Student: The target is D,D-heptose 1,7-bisphosphate phosphatase from Bacillota: MKVAFLDRDGTINKDYPDEHWRWIRSPEILPGAIEGMQFLNQKGYEIIIVSNQYLIGEGIISLEQYESFTAQLLRLLQKNHVSLLDVFYCPHSRAANCNCCKPNPGLIQQALRKYPDIELSTSFLCGDSQADLGLAENMGLSFYGIRIGKHPIASLKDLALFL

The starting binder is a nanobody, numbered sequentially along its chain: QVQLQESGGGLVQAGGSLRLSCAASGRSFSTYYMGWFRQAPGKEREFVATIGRNGDYSYYTDSVKGRFTISRDNAKNTVYLQMNSLKPDDTAVYYCAALRFFQNVRIWFKLVAYWGQGTQVTVSS

Co-folded model of the target and the binder:
Amino acid sequence: MKVAFLDRDGTINKDYPDEHWRWIRSPEILPGAIEGMQFLNQKGYEIIIVSNQYLIGEGIISLEQYESFTAQLLRLLQKNHVSLLDVFYCPHSRAANCNCCKPNPGLIQQALRKYPDIELSTSFLCGDSQADLGLAENMGLSFYGIRIGKHPIASLKDLALFL
Amino acid sequence: QVQLQESGGGLVQAGGSLRLSCAASGRSFSTYYMGWFRQAPGKEREFVATIGRNGDYSYYTDSVKGRFTISRDNAKNTVYLQMNSLKPDDTAVYYCAALRFFQNVRIWFKLVAYWGQGTQVTVSS
Repeated sequence: MKVAFLDRDGTINKDYPDEHWRWIRSPEILPGAIEGMQFLNQKGYEIIIVSNQYLIGEGIISLEQYESFTAQLLRLLQKNHVSLLDVFYCPHSRAANCNCCKPNPGLIQQALRKYPDIELSTSFLCGDSQADLGLAENMGLSFYGIRIGKHPIASLKDLALFL
Repeated sequence: QVQLQESGGGLVQAGGSLRLSCAASGRSFSTYYMGWFRQAPGKEREFVATIGRNGDYSYYTDSVKGRFTISRDNAKNTVYLQMNSLKPDDTAVYYCAALRFFQNVRIWFKLVAYWGQGTQVTVSS
């Protein structure tokens, strides 16, 4: 199977400064994100979300806040006919030096263990940060960056220009 | 809108086999993950199996691995559950489900897009 590995914050939904996340209760979908994800499904990609959620381990947001935000995001995706294979996230503080905090390979390694039929050579990663670029490099994945990297795009919708 | 109708339930002796079918109405069947869930009397509805949109991969709860097989035919808008080596503990109402999310065990029952009406499976000892 071919997979689109997508970052969440700054790629699918609006991102915020770390301390502002205390007050954010629901996702604001970025322009072009739904259209891009629908396009990926129509092209035969399964979608996996991979995200750093270090604010959980750092005490800025609770696990319950993360789960509530995630449930709301998934309902918006469902309402808009987007299919999603799975979600992987790192909850550890940045100081924990875990293997799952991007650019470390742990989140994609978890996906490969769970879905051994994933073909990385036909898969890609899309994100808005150097952590996403570094993860793609560490795993040998093609990378499309939201205003970063060698293949910069403005939104997920722009993946239609390359795929 | 998708409407789902299960069939193929019934009474069977332990060690026997049944094949459940779920017919879907609607043009979007191939865009959904499909799954089977079951509910025994007095218990919560539980996950049994899911299948990918093209039928090329599947996931099972541990208690049915090696005994049950999920499959789908997108040309016929139908999903199947082949149940072999049936046990009394398999007795339940079996529900077909259309899903946008293949794996999310913490909230998946709240995110099922469409449910079937269910078919009774009874396994006698």

Where does it sit?

Tutor: Structures here, and all judgments of whether a mutation helps binding, are computed rather than measured. The binder's CDR3 pairs with the backbone of target L84 and L85 and lies against the helix carrying L74, R75, L77 and Q78. CDR1 and CDR2 gather around target E46.

Student: Binder Y33 and Y57 both hydrogen-bond to target E46 and touch L85. Does the Y33P, Y57K variant gain or lose affinity?

Tutor: It loses a great deal of predicted affinity, leaving no reliable pose. Both phenol groups disappear, and proline may distort CDR1, but neither mutation can be singled out.

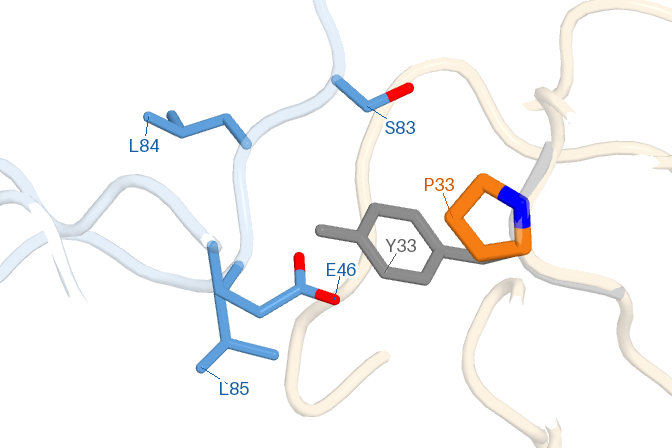
Y33P overlaid on the earlier pose near target E46, S83, L84 and L85, with the old side chain gray, the new orange and target residues blue. Only one of the repeated predictions is pictured each time, with dashes for its possible hydrogen bonds; only those that persist from model to model count as bonds in the text.

Student: Binder R53 forms a salt bridge with target E46, while F101 nestles among target L74, L77, Q78 and L84. Does R53W with F101L enhance affinity?

Tutor: No, predicted affinity is greatly diminished, and the binder's placement is uncertain. Losing the charge pair, shrinking the hydrophobic side chain, or both could be responsible.

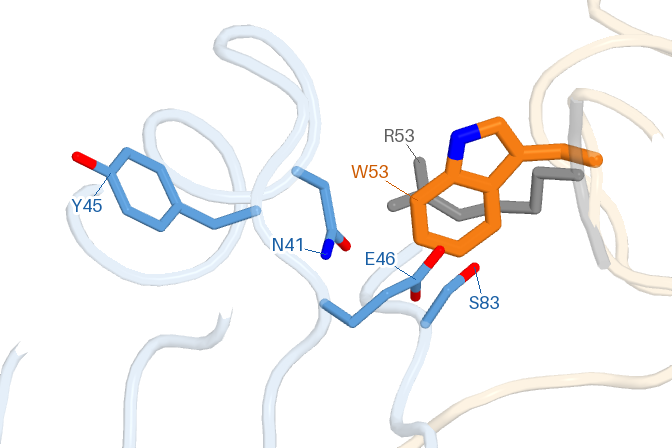
R53W overlaid on the earlier pose, with target N41, Y45, E46 and S83.

Student: Binder F102 rests against target L85 and Y115. Does F102E strengthen or weaken binding?

Tutor: It is predicted to weaken it severely, with no dependable pose. A carboxylate is probably costly to bury on this hydrophobic surface.

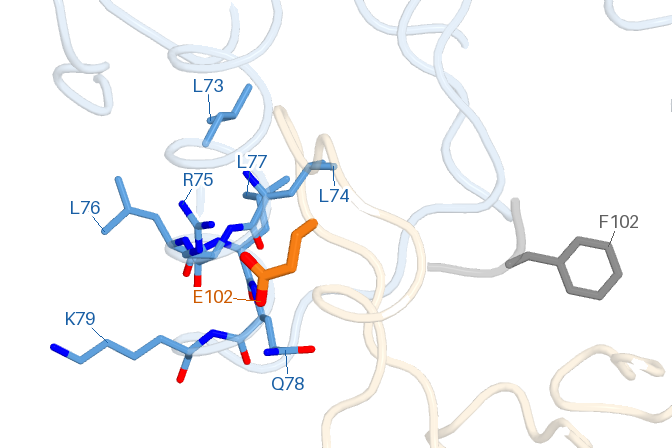
F102E overlaid on the earlier pose, with target residues L73 through K79.

Student: K110 in CDR3 has no consistent target contact. Does K110D gain or lose affinity?

Tutor: Neither, by prediction, so it is not kept. D110 finds no steady partner either, and binder Y33 stops leaning on target L85.

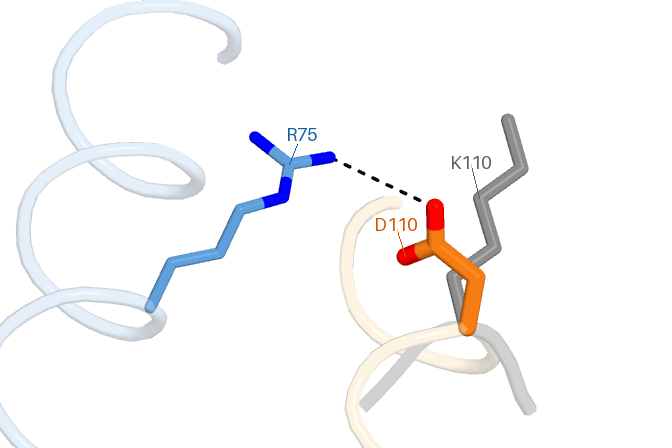
K110D beside target R75.

Student: Binder Y57 touches target M1 as well as L85 and E46. Does Y57V alone enhance affinity?

Tutor: No, computed affinity falls sharply, and no pose is trustworthy. Valine cannot supply the hydroxyl's hydrogen bond and probably lacks the ring's reach.

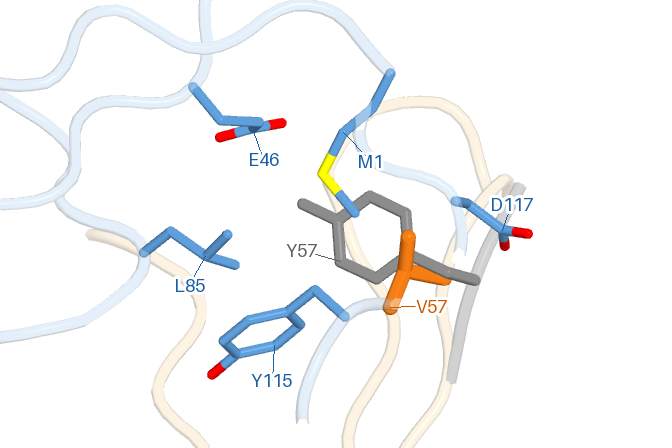
Y57V overlaid on the earlier pose, with target M1, E46, L85, Y115 and D117.

Student: F101V with F102H replaces the rings lying against the target's leucines and Y115. Stronger or weaker?

Tutor: Binding is predicted to be far weaker, without a convincing pose. Valine is smaller and histidine more polar, so either could spoil the hydrophobic fit.

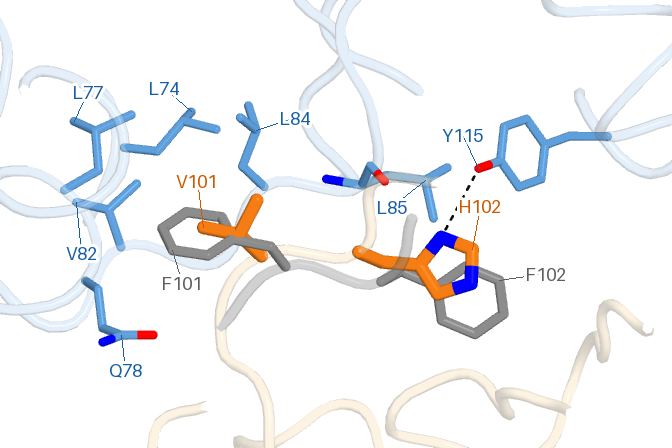
F101V and F102H with target L74, L77, Q78, V82, L84, L85 and Y115.

Student: Binder W108, like K110, has no steady contact. Does W108Y with K110D gain or lose affinity?

Tutor: It gains predicted affinity and replaces the start as the best design so far. Y108 grazes target E67, and D110 forms a salt bridge with target R75. Since K110D alone makes little difference, the smaller ring may help directly or let the aspartate reach its partner.

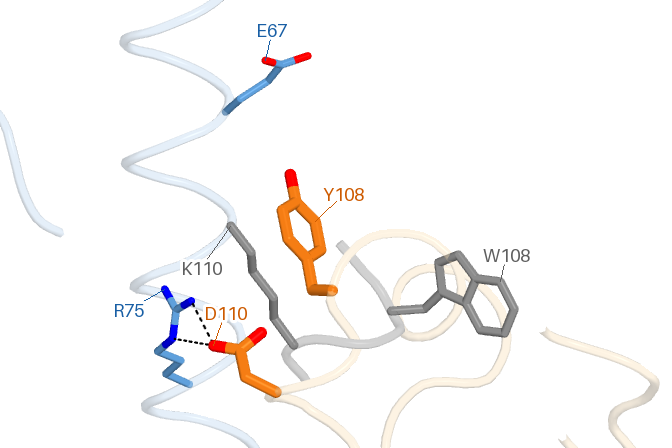
W108Y and K110D with target E67 and R75.

Student: In that design, binder Y33 bonds to target E46, and binder L111 touches target L74 and R75. Does Y33D with L111Y enhance affinity?

Tutor: No, modelled affinity is much diminished, and the pose is unresolved. Aspartate may repel E46, and tyrosine may crowd the helix.

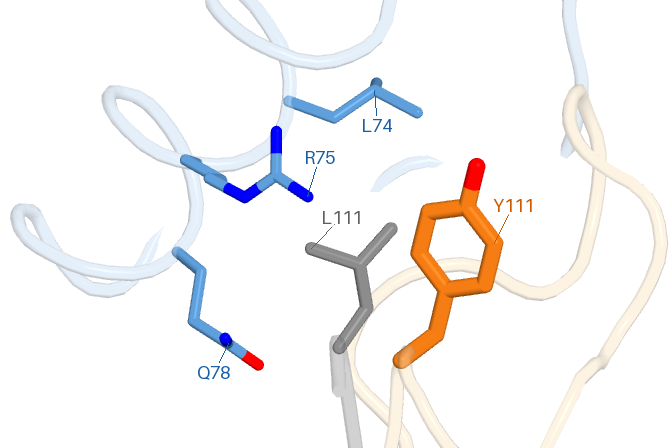
L111Y overlaid on the earlier pose, with target L74, R75 and Q78.

Student: F102R replaces the ring against target L85 and Y115 with a positive side chain. Does binding strengthen or weaken?

Tutor: It is predicted to weaken greatly, with no credible placement. Both charges fare badly here, suggesting a need for a nonpolar ring.

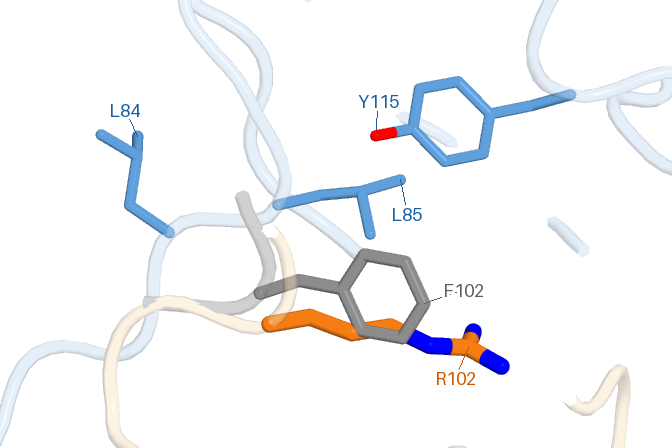
F102R with target L84, L85 and Y115.

Student: Y33V with F101M changes the tyrosine beside target E46 and the ring among the target's leucines. Gain or loss?

Tutor: A large predicted loss, again without a reliable pose. Valine lacks the hydroxyl, and flexible methionine may substitute poorly for a flat ring; their shares are unknown.

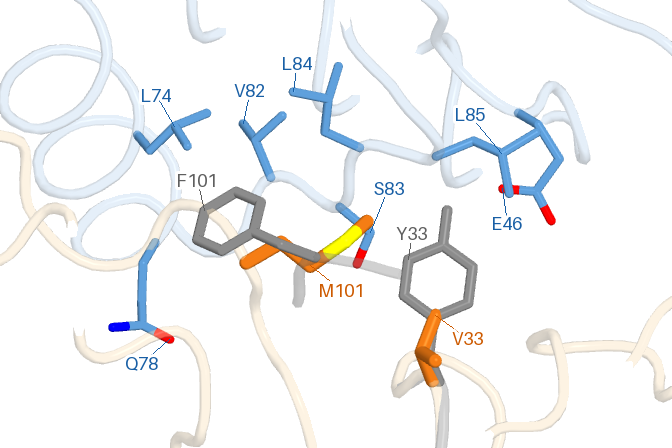
Y33V and F101M overlaid on the earlier pose, near target E46, L74, Q78, L84 and L85.

Student: Binder R53 pairs with target E46 and bonds to the backbone of Y45. Does R53W alone enhance affinity?

Tutor: No, predicted affinity is diminished. The binder adopts a different pose, with W53 against target K114, suggesting that arginine helps fix its orientation.

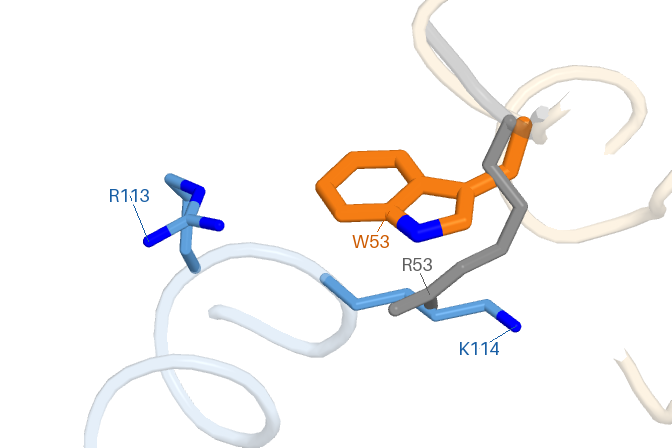
R53W with target R113 and K114, the old binder overlaid on the new pose.

Student: A113 in CDR3 only brushes target Q78. Does A113D strengthen or weaken binding?

Tutor: It is predicted to weaken it. D113 contacts and hydrogen-bonds to Q78, but binder F101 loses target L77. The new bond may not repay the lost packing and the cost of stripping water from aspartate.

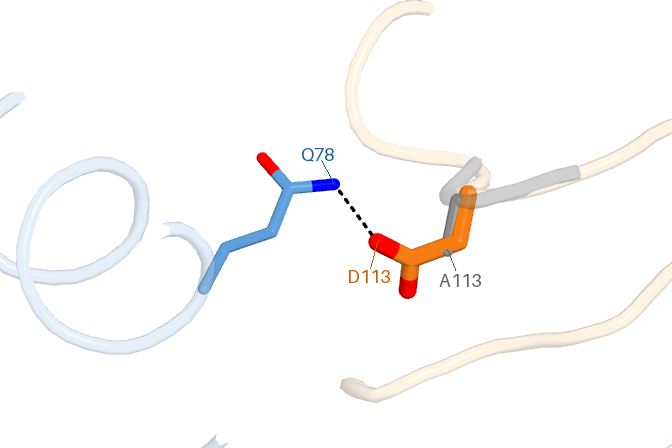
A113D with target Q78.

Student: Binder D56 skims target M1 and D117, while binder L111 rests on target L74 and R75. Does D56S with L111V gain or lose affinity?

Tutor: It loses predicted affinity. S56 still skims D117; V111 keeps L74 and makes a backbone hydrogen bond to target Q78, but leaves R75. Binder F101 again loses target L77, so looser helix packing is a plausible cause.

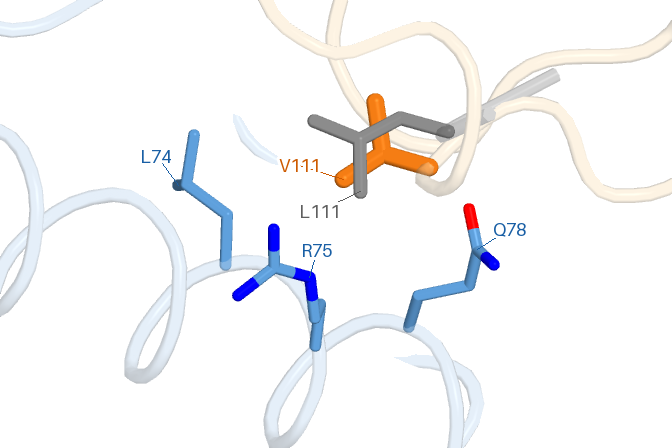
L111V with target L74, R75 and Q78.

Student: Neither G52 nor N54 in CDR2 contacts the target consistently. Does G52Y with N54S enhance affinity?

Tutor: Yes, predicted affinity is enhanced, and both mutations join the best design so far. Y52 lies against target M1, E46 and L85 and hydrogen-bonds to E46, while S54 has no steady contact. Binder Y57 now reaches target P116 and the backbone of D117. In exchange, binder Y33 and R53 give up some contacts, and binder D56 approaches the similarly charged D117. Filling the space beside glycine probably outweighs these costs, though no variant isolates G52Y.

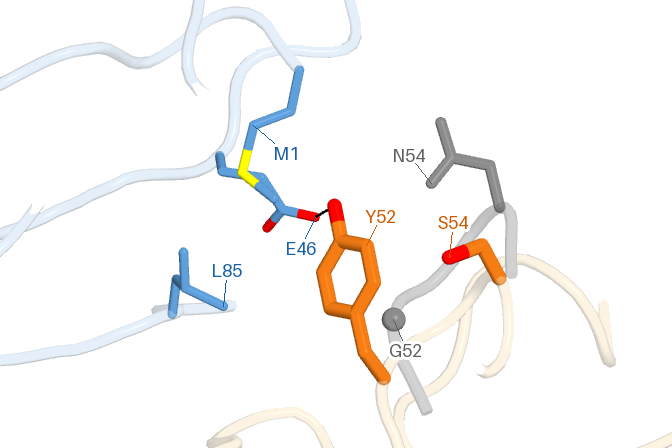
G52Y and N54S with target M1, E46 and L85.

Student: Binder Q103 now touches target D86 and K114 and bonds to Y115, while V112's backbone bonds to target Q78. Does Q103Y with V112Q strengthen or weaken binding?

Tutor: It is predicted to weaken it drastically, leaving the placement uncertain. Tyrosine may be too bulky for that polar niche, or Q112 may unsettle CDR3.

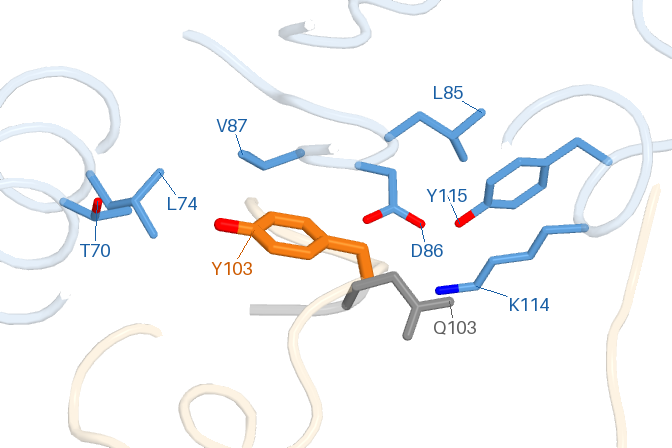
Q103Y with target T70, L74, L85, D86, V87, K114 and Y115.

Student: S58 in CDR2 has no stable target contact. Does S58T gain or lose affinity?

Tutor: It gains predicted affinity and is kept. T58 has no stable contact either, so the contacts do not explain the gain.

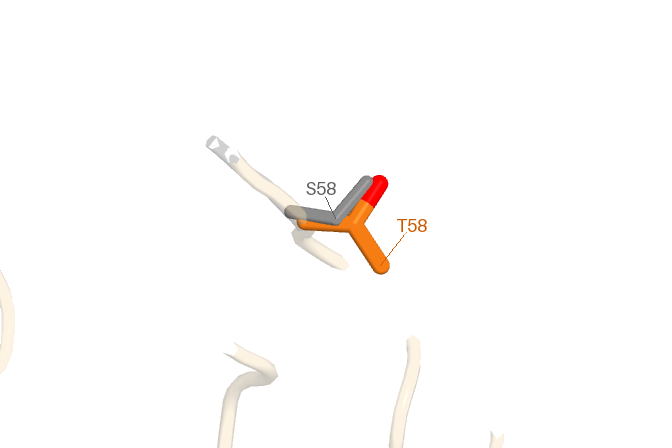
S58T, with no target residue near enough to draw.

Student: Which design is best overall?

Tutor: The one carrying G52Y, N54S, S58T, W108Y and K110D, with a confidently modelled interface and far better predicted binding than the start: QVQLQESGGGLVQAGGSLRLSCAASGRSFSTYYMGWFRQAPGKEREFVATIYRSGDYTYYTDSVKGRFTISRDNAKNTVYLQMNSLKPDDTAVYYCAALRFFQNVRIYFDLVAYWGQGTQVTVSS

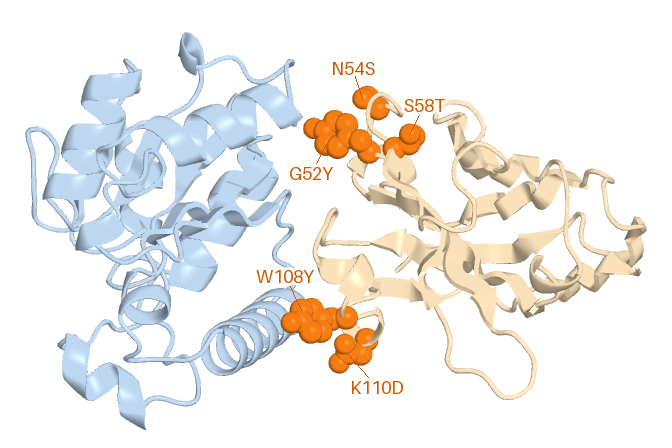
The final complex, with the target pale blue, the binder pale orange and side chains that differ from the start as orange spheres.

Student: What does this target want from a binder?

Tutor: The predictions favor hydrophobic rings at binder 101 and 102, covering the target's leucines and Y115, while the backbones of binder R100 and F102 pair with target L84. Around target E46, they favor hydrogen-bonding tyrosines at binder 33 and 52 and a positive arginine at 53, with another tyrosine at 57 reaching target M1 and D117.

Along the helix, the favored design combines binder Y108, an aspartate at 110 facing target R75, and leucine at 111. It also keeps polar Q103 beside target K114 and Y115, and threonine at 58.

The predictions argue against either charge at 102, a short side chain like valine at 57, tryptophan at 53, and new polar contacts that come at the expense of F101's packing. The predicted gains come from positions that previously had no steady contact, with the established anchors left in place.